Side-chain changes in a nanobody against a CAP-Gly domain-containing protein

A methionine in a loop of the target lies where CDR1 and CDR3 of the starting nanobody meet. Around it are a loop tryptophan, charged arginines and strands rich in tyrosine. The target is a CAP-Gly domain-containing protein from Micromonosporaceae, possibly a single domain of it. All structures and outcomes here are computed predictions, untested by experiment.

Target: MDRDDADRYPYRDRDLERVRPSELRVGDLVAHAGPAGSRMYCGDPVTFVAWAGFDPTWNCDTYRVEYRARWGEGYFVNPDRMHVYRVKTASEA

Starting nanobody: QVQLQESGGGLVQPGGSLRLSCAASGSISGINNIGWYRQAPGKQREPVAISDFLGGTDYAEPVKGRFTISRDNAQNKVYLQMNSLKPEDTAVYYCWLREFFSPRFSWGQGTQVTVSS

Backbone model:
Amino acid sequence: MDRDDADRYPYRDRDLERVRPSELRVGDLVAHAGPAGSRMYCGDPVTFVAWAGFDPTWNCDTYRVEYRARWGEGYFVNPDRMHVYRVKTASEA
Amino acid sequence: QVQLQESGGGLVQPGGSLRLSCAASGSISGINNIGWYRQAPGKQREPVAISDFLGGTDYAEPVKGRFTISRDNAQNKVYLQMNSLKPEDTAVYYCWLREFFSPRFSWGQGTQVTVSS
Repeated sequence: MDRDDADRYPYRDRDLERVRPSELRVGDLVAHAGPAGSRMYCGDPVTFVAWAGFDPTWNCDTYRVEYRARWGEGYFVNPDRMHVYRVKTASEA
Repeated sequence: QVQLQESGGGLVQPGGSLRLSCAASGSISGINNIGWYRQAPGKQREPVAISDFLGGTDYAEPVKGRFTISRDNAQNKVYLQMNSLKPEDTAVYYCWLREFFSPRFSWGQGTQVTVSS
């Protein structure tokens, strides 16, 4: 574990909330895990959210979410039933 | 790359129980989501259960209350406890996972579950 890991991954379980991909908005911090087993997380700003089609396998809509991570740009396409975590806002704390 | 191996399938009478296991191996940086799909003959693959990295779960409506997913992050394993099995649960069951920072899913080869009198 890098000595800077706590600075890079400042969030903990209690700082996260479970949401559907459709609930994400640009500017939300989507949570990604740090080193395996650490239970430390970063929040990567969402830069784009859009409907990506209906998935008949999941029987629900899918959403493309793009985010900016420390290492570069990333994305995922999730069925709306496949929840993600975002960092809670100050009004929710 | 990640390799997934299912086990625990078989033939069972209606009302019976089975426990499926899935072991993940290879280069794993961290499991975000892990779960089970099934595919019955002549049908499209359908989701069964999902477990997320903080213990949240989701179940397909036909299996709610009967199936329970659990995961062992330390050993990179996931389980599906299937109770009160019905003939309509007959399918090949596949485990799948997605790692953090990856848009791609990894899939197992499947294990057959047959519920028949």

Numbering is sequential along each chain and follows no antibody scheme. Each variant makes one change to the best design so far and is compared with it. Changed residues belong to the binder, and their contact partners to the target.

(1) The first variant changes Tyr59 to Trp in CDR2, where the backbone hydrogen-bonds to the target's Arg81. By the model, it is less likely to bind. Trp59 holds no steady contact, perhaps because the larger ring displaces the backbone, although binder Leu54 gains packing on target Tyr41.

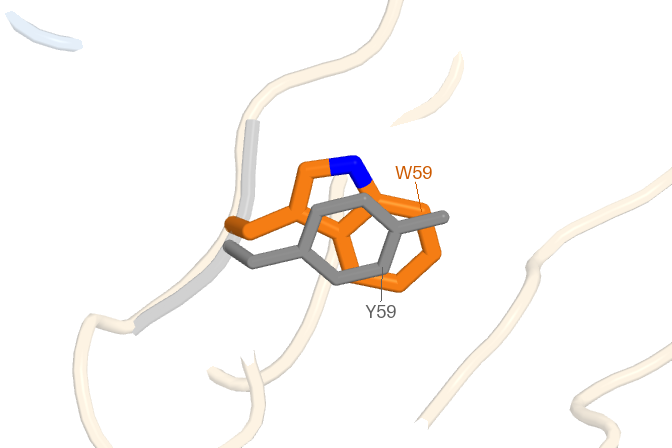
Tyr59 to Trp, with no target residue near enough to draw; close-ups show the old side chain in gray, the new in orange and target residues in blue. The close-ups each come from a single predicted structure, whose polar contacts are dashed; the text counts only contacts that most of the models share.

(2) Asp58 of CDR2, which forms a salt bridge with Arg81, is changed to Asn. The predicted chance of binding falls. The neutral amide still hydrogen-bonds to Arg81, but binder Tyr59 loses its bond to that arginine. Binder Asn33 gains a bond to the backbone of target His83, which apparently cannot replace the charge pair.

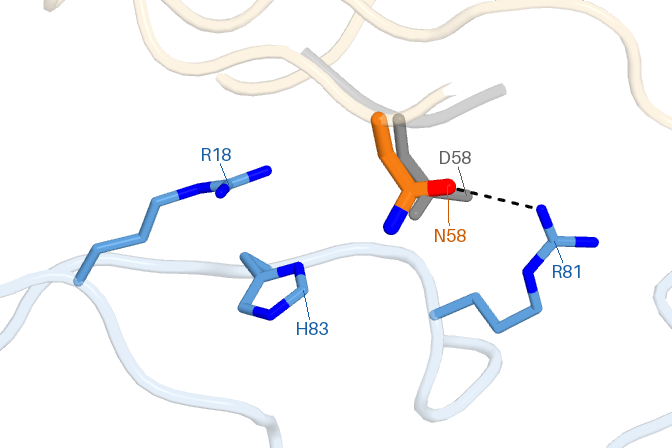
Asp58 to Asn, with target Arg18, Arg81 and His83.

(3) Asp52 to Ser alters a CDR2 residue that forms a salt bridge with Arg18 and both hydrogen-bonds to and packs on Tyr85. The model finds binding far less likely. It cannot place the nanobody with confidence, which suggests that the carboxylate anchors this loop.

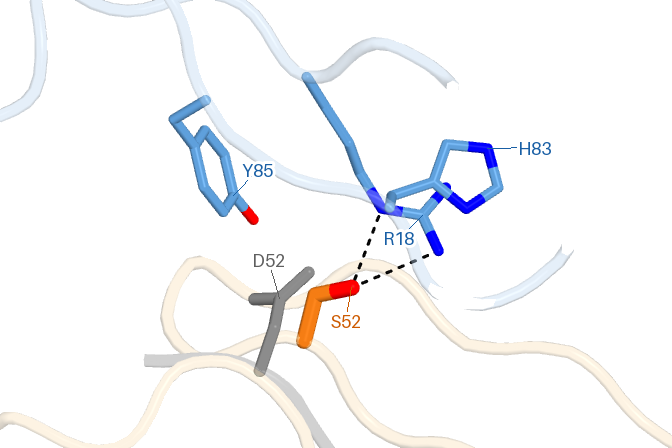
Asp52 to Ser, with target Arg18, His83 and Tyr85.

(4) In CDR1, Asn33 rests against Met82 and is changed to His. This variant is more likely to bind, by the model, and is carried forward. His33 keeps the Met82 contact and adds a hydrogen bond to the backbone of His83. The imidazole plausibly suits the spot by offering both a flat packing face and polar nitrogens.

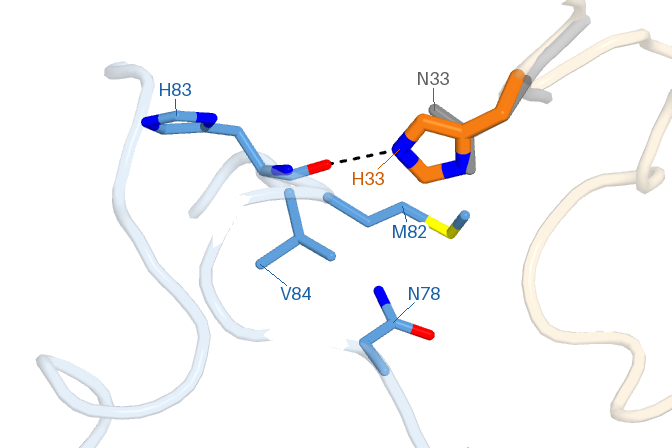
Asn33 to His, with target Asn78, Met82, His83 and Val84.

(5) Phe101 to Leu replaces a CDR3 ring that now lies against Val30, Ala31, His32, Tyr67 and Phe76. Binding becomes less likely in the model. Leu101 touches only Tyr67, through packing and a backbone hydrogen bond, so in this setting it seems to leave much of the patch uncovered.

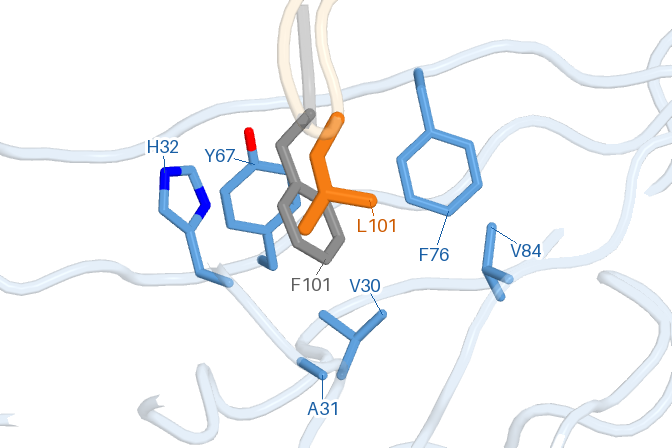
Phe101 to Leu, with target Val30, Ala31, His32, Tyr67, Phe76 and Val84.

(6) Phe53 of CDR2, in contact with Leu16, Tyr41 and Tyr85, is changed to Leu. The model rates the variant more likely to bind, and it becomes the best design so far. Leu53 keeps both tyrosines but releases Leu16. Binder Ser29 gains a hydrogen bond to the backbone of target Gly37, while binder Phe100 leaves target Ala33. The smaller side chain may let the loops settle differently.

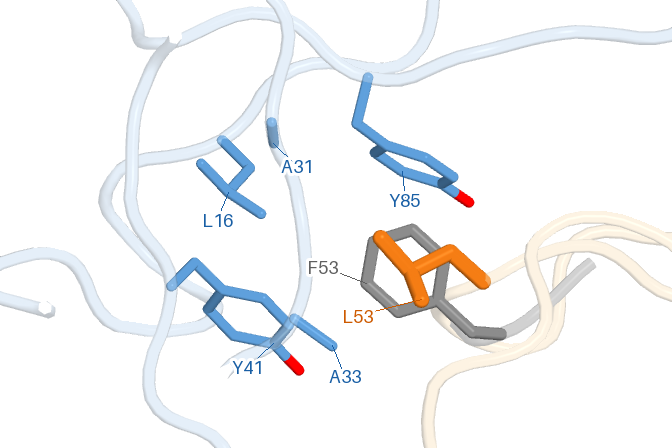
Phe53 to Leu, with target Leu16, Ala31, Ala33, Tyr41 and Tyr85.

(7) His33 to Val exchanges the ring that packs on Met82 and bonds to the His83 backbone. The result is a design predicted to be less likely to bind. Valine preserves the packing, but its side chain cannot hydrogen-bond, which probably explains the decline. Binder Arg98 also trades a bond to the backbone of target Val77 for packing on Phe76.

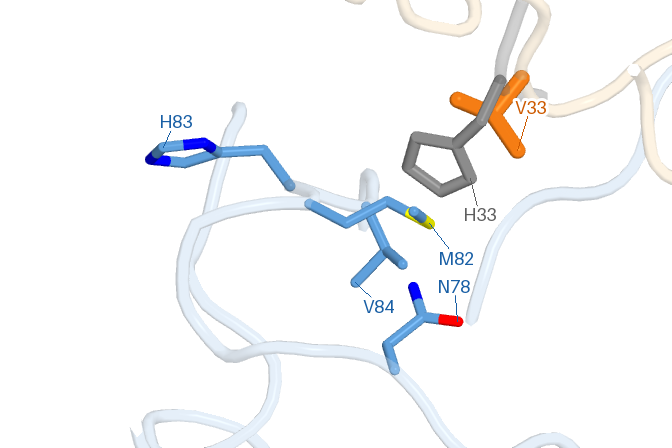
His33 to Val, with target Asn78, Met82, His83 and Val84.

(8) Asp52, the partner of Arg18 and Tyr85, is next changed to Trp. The modelled likelihood of binding drops sharply. The indole packs on Arg18, Met82 and His83 and bonds to the His83 backbone, but the salt bridge is gone. Nearby contacts rearrange, with binder Leu53 leaving target Tyr85 and binder Leu54 leaving Tyr41. Together with the serine result, this suggests that added surface cannot substitute for the charge.

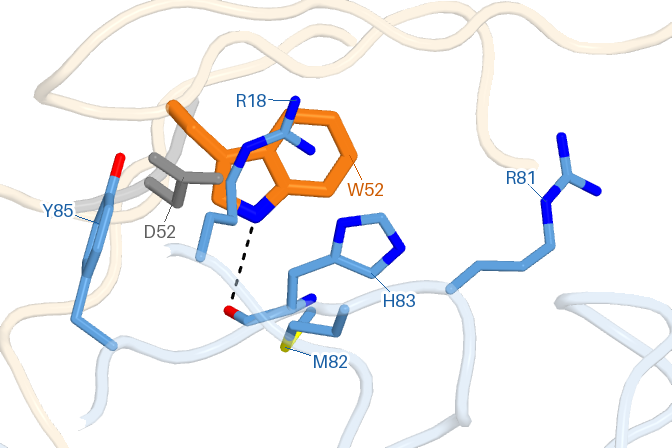
Asp52 to Trp, with target Arg18, Arg81, Met82, His83 and Tyr85.

(9) Phe105 to Trp enlarges a CDR3 residue that leans on Met82. The model sees about the same chance of binding, and Phe stays. Trp105 makes the same contact, so either ring appears sufficient.

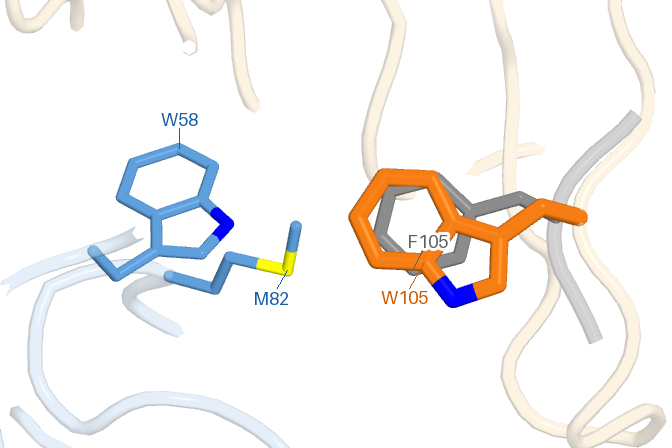
Phe105 to Trp, with target Trp58 and Met82.

(10) Leu54 of CDR2 nestles against Asp13, Leu16, Tyr41 and Tyr85, and is changed to Arg. By the model, this makes binding less likely. Arg54 forms a salt bridge with Asp13 and a hydrogen bond to its backbone, and keeps the other packing except on Tyr41. The polar gains, perhaps exposed to water, seem not to repay the loss of leucine's fit.

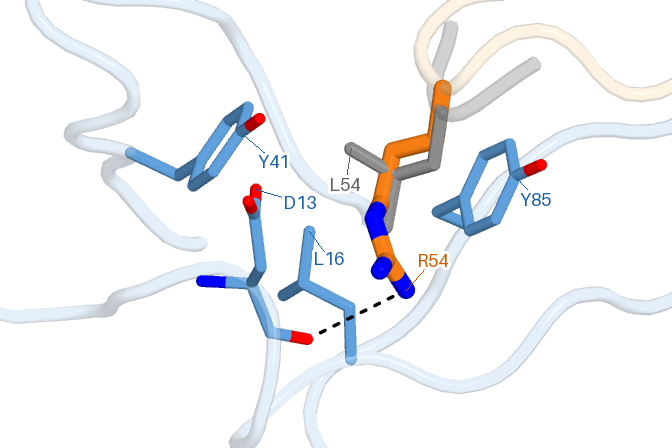
Leu54 to Arg, with target Asp13, Leu16, Tyr41 and Tyr85.

(11) Leu54 to Tyr puts an aromatic ring in place of the same leucine between Asp13, Leu16 and the tyrosines. This variant is far less likely to bind, according to the model. No reliable arrangement of the complex emerges; the rigid ring may be too large for the space.

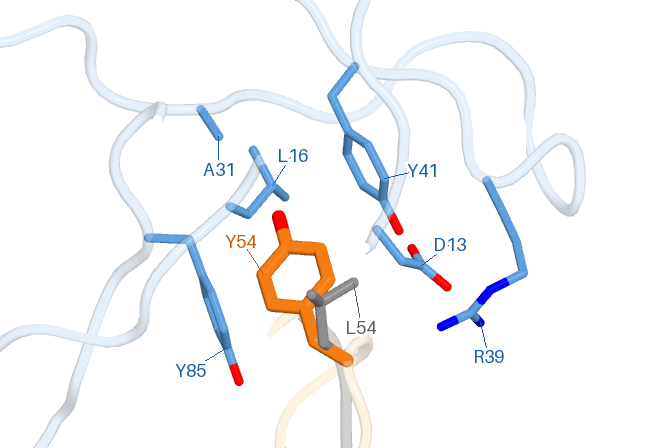
Leu54 to Tyr, with target Asp13, Leu16, Ala31, Arg39, Tyr41 and Tyr85.

(12) Gly56 in CDR2 only grazes Arg18 and Tyr85, and is changed to Asn. Predicted binding is less likely. Asn56 packs on Arg18 and hydrogen-bonds to Tyr85, so the contacts do not explain the result. The loop may depend on glycine's backbone freedom.

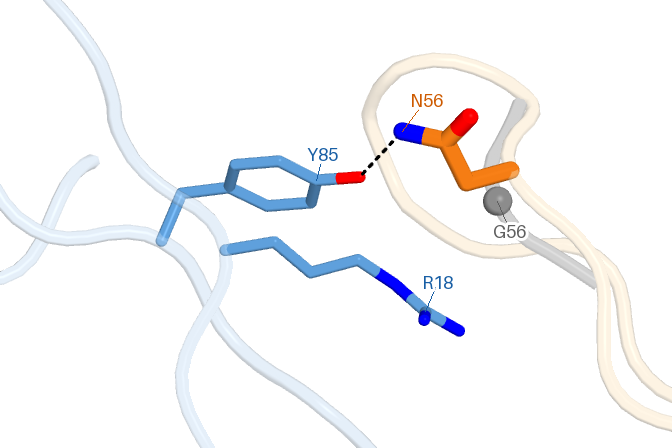
Gly56 to Asn, with target Arg18 and Tyr85.

(13) Leu54 to Lys again alters the residue packed on Asp13, Leu16, Tyr41 and Tyr85. The model judges it less likely to bind. Like arginine, lysine bonds to the Asp13 backbone and loses Tyr41, supporting the inference that a compact, branched hydrophobe fits best.

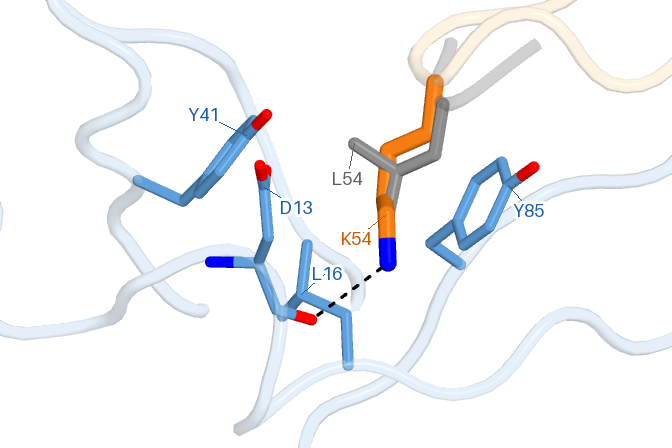
Leu54 to Lys, with target Asp13, Leu16, Tyr41 and Tyr85.

(14) Phe100 of CDR3, now spread over Val30, His32, Tyr67, Phe76 and Val84, is changed to Val. The predicted chance of binding hardly moves, and the change is not kept. Val100 merely brushes His32, and the contacts do not show why so much lost packing costs so little.

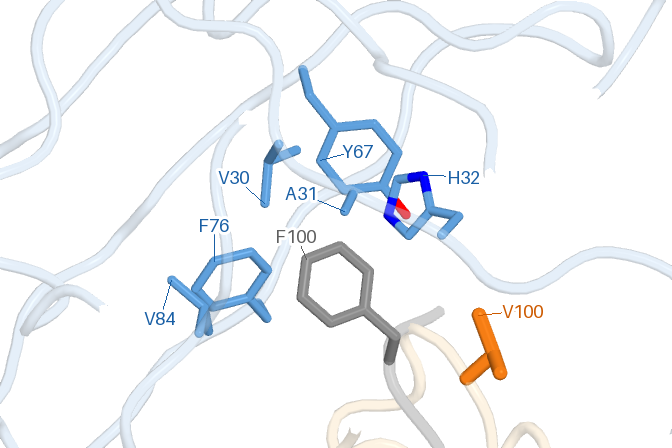
Phe100 to Val, with target Val30, Ala31, His32, Tyr67, Phe76 and Val84.

(15) Ser27 to Glu lengthens a CDR1 residue that scarcely reaches Ala36. Binding is about as likely as before in the model, so Ser remains. Glu27 packs on Ala36 but finds no charged partner, as might be expected at the edge of the interface.

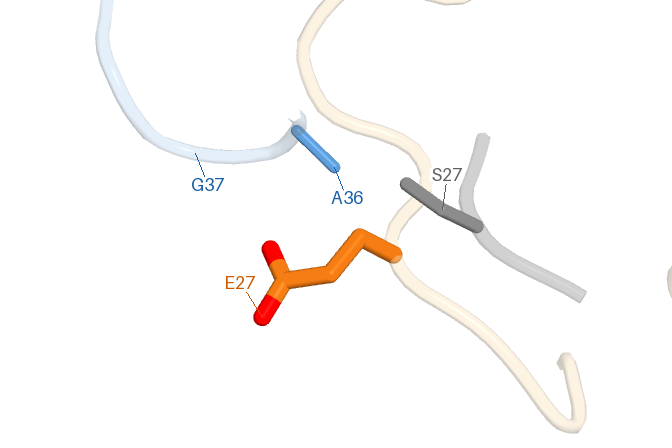
Ser27 to Glu, with target Ala36 and Gly37.

(16) Phe101 to Leu is repeated, now with Leu53 present and with the ring touching His32, Tyr67 and Trp71. Here the model makes the variant more likely to bind, and the change is kept. Leu101 packs on Val30, His32, Tyr67, Phe76 and Val84 and forms backbone hydrogen bonds to His32 and Tyr67, although binder Arg98 loses its bond to target Val77. The parent differs from that of variant 5 only at position 53, so the CDR2 change seems to alter how CDR3 can seat itself.

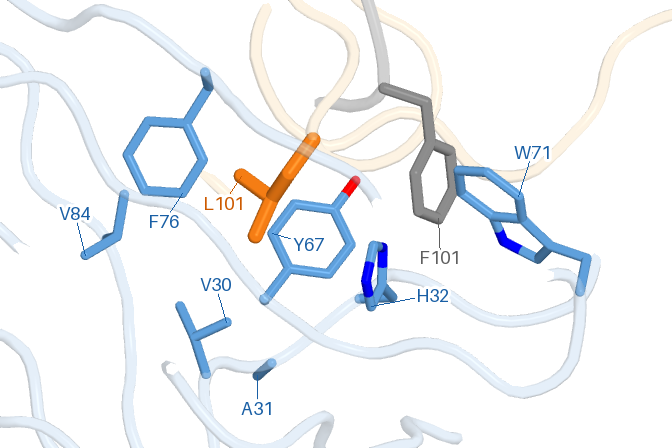
Phe101 to Leu, with target Val30, Ala31, His32, Tyr67, Trp71, Phe76 and Val84.

(17) Tyr59, whose backbone bonds to Arg81, is changed to Ser. The modelled likelihood of binding is essentially level, and Tyr is retained. Ser59 keeps the bond that tryptophan lost, suggesting that backbone placement matters more here than a ring.

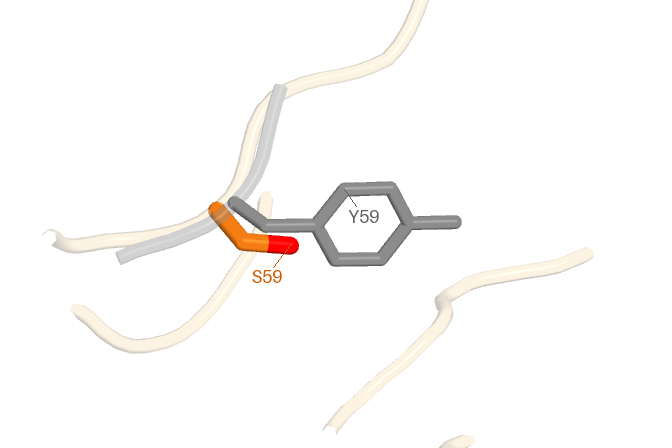
Tyr59 to Ser, with no target residue near enough to draw.

The best design overall is variant 16, which combines Asn33 to His, Phe53 to Leu and Phe101 to Leu. By the model, it is far more likely to bind than the start, and its interface is predicted with confidence.

Final nanobody: QVQLQESGGGLVQPGGSLRLSCAASGSISGINHIGWYRQAPGKQREPVAISDLLGGTDYAEPVKGRFTISRDNAQNKVYLQMNSLKPEDTAVYYCWLREFLSPRFSWGQGTQVTVSS

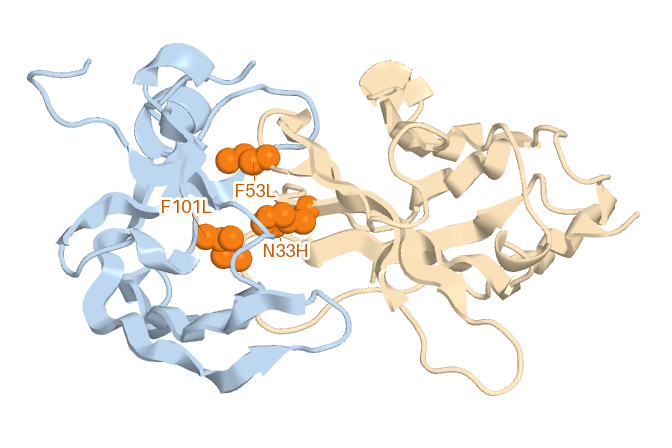
The final complex, with the target pale blue, the binder pale orange and side chains that differ from the start as orange spheres.

The predictions favor a binder that meets the target's arginines with acids: Asp52 against Arg18 above all, and Asp58 against Arg81. They favor leucines at binder positions 53 and 54 on the target surface around Tyr41 and Tyr85, and a histidine at 33 that both covers Met82 and bonds to the His83 backbone. With Leu53 in place, leucine at 101 suits the patch around target Val30, Tyr67 and Phe76. Binder Phe105 and the untested Trp96 also cover Met82, while Tyr37, Pro47 and Ile50, likewise untested, meet target Trp58.

The changes to avoid, on these predictions, are removing either aspartate, placing a positive or aromatic side chain at 54, and introducing Val at 33, Asn at 56 or Trp at 59. Positions 27, 100 and 105 tolerate the substitutions tried. Added contacts alone do not improve the predicted chance of binding, and a change disfavored in one design can be favored once another loop has been altered.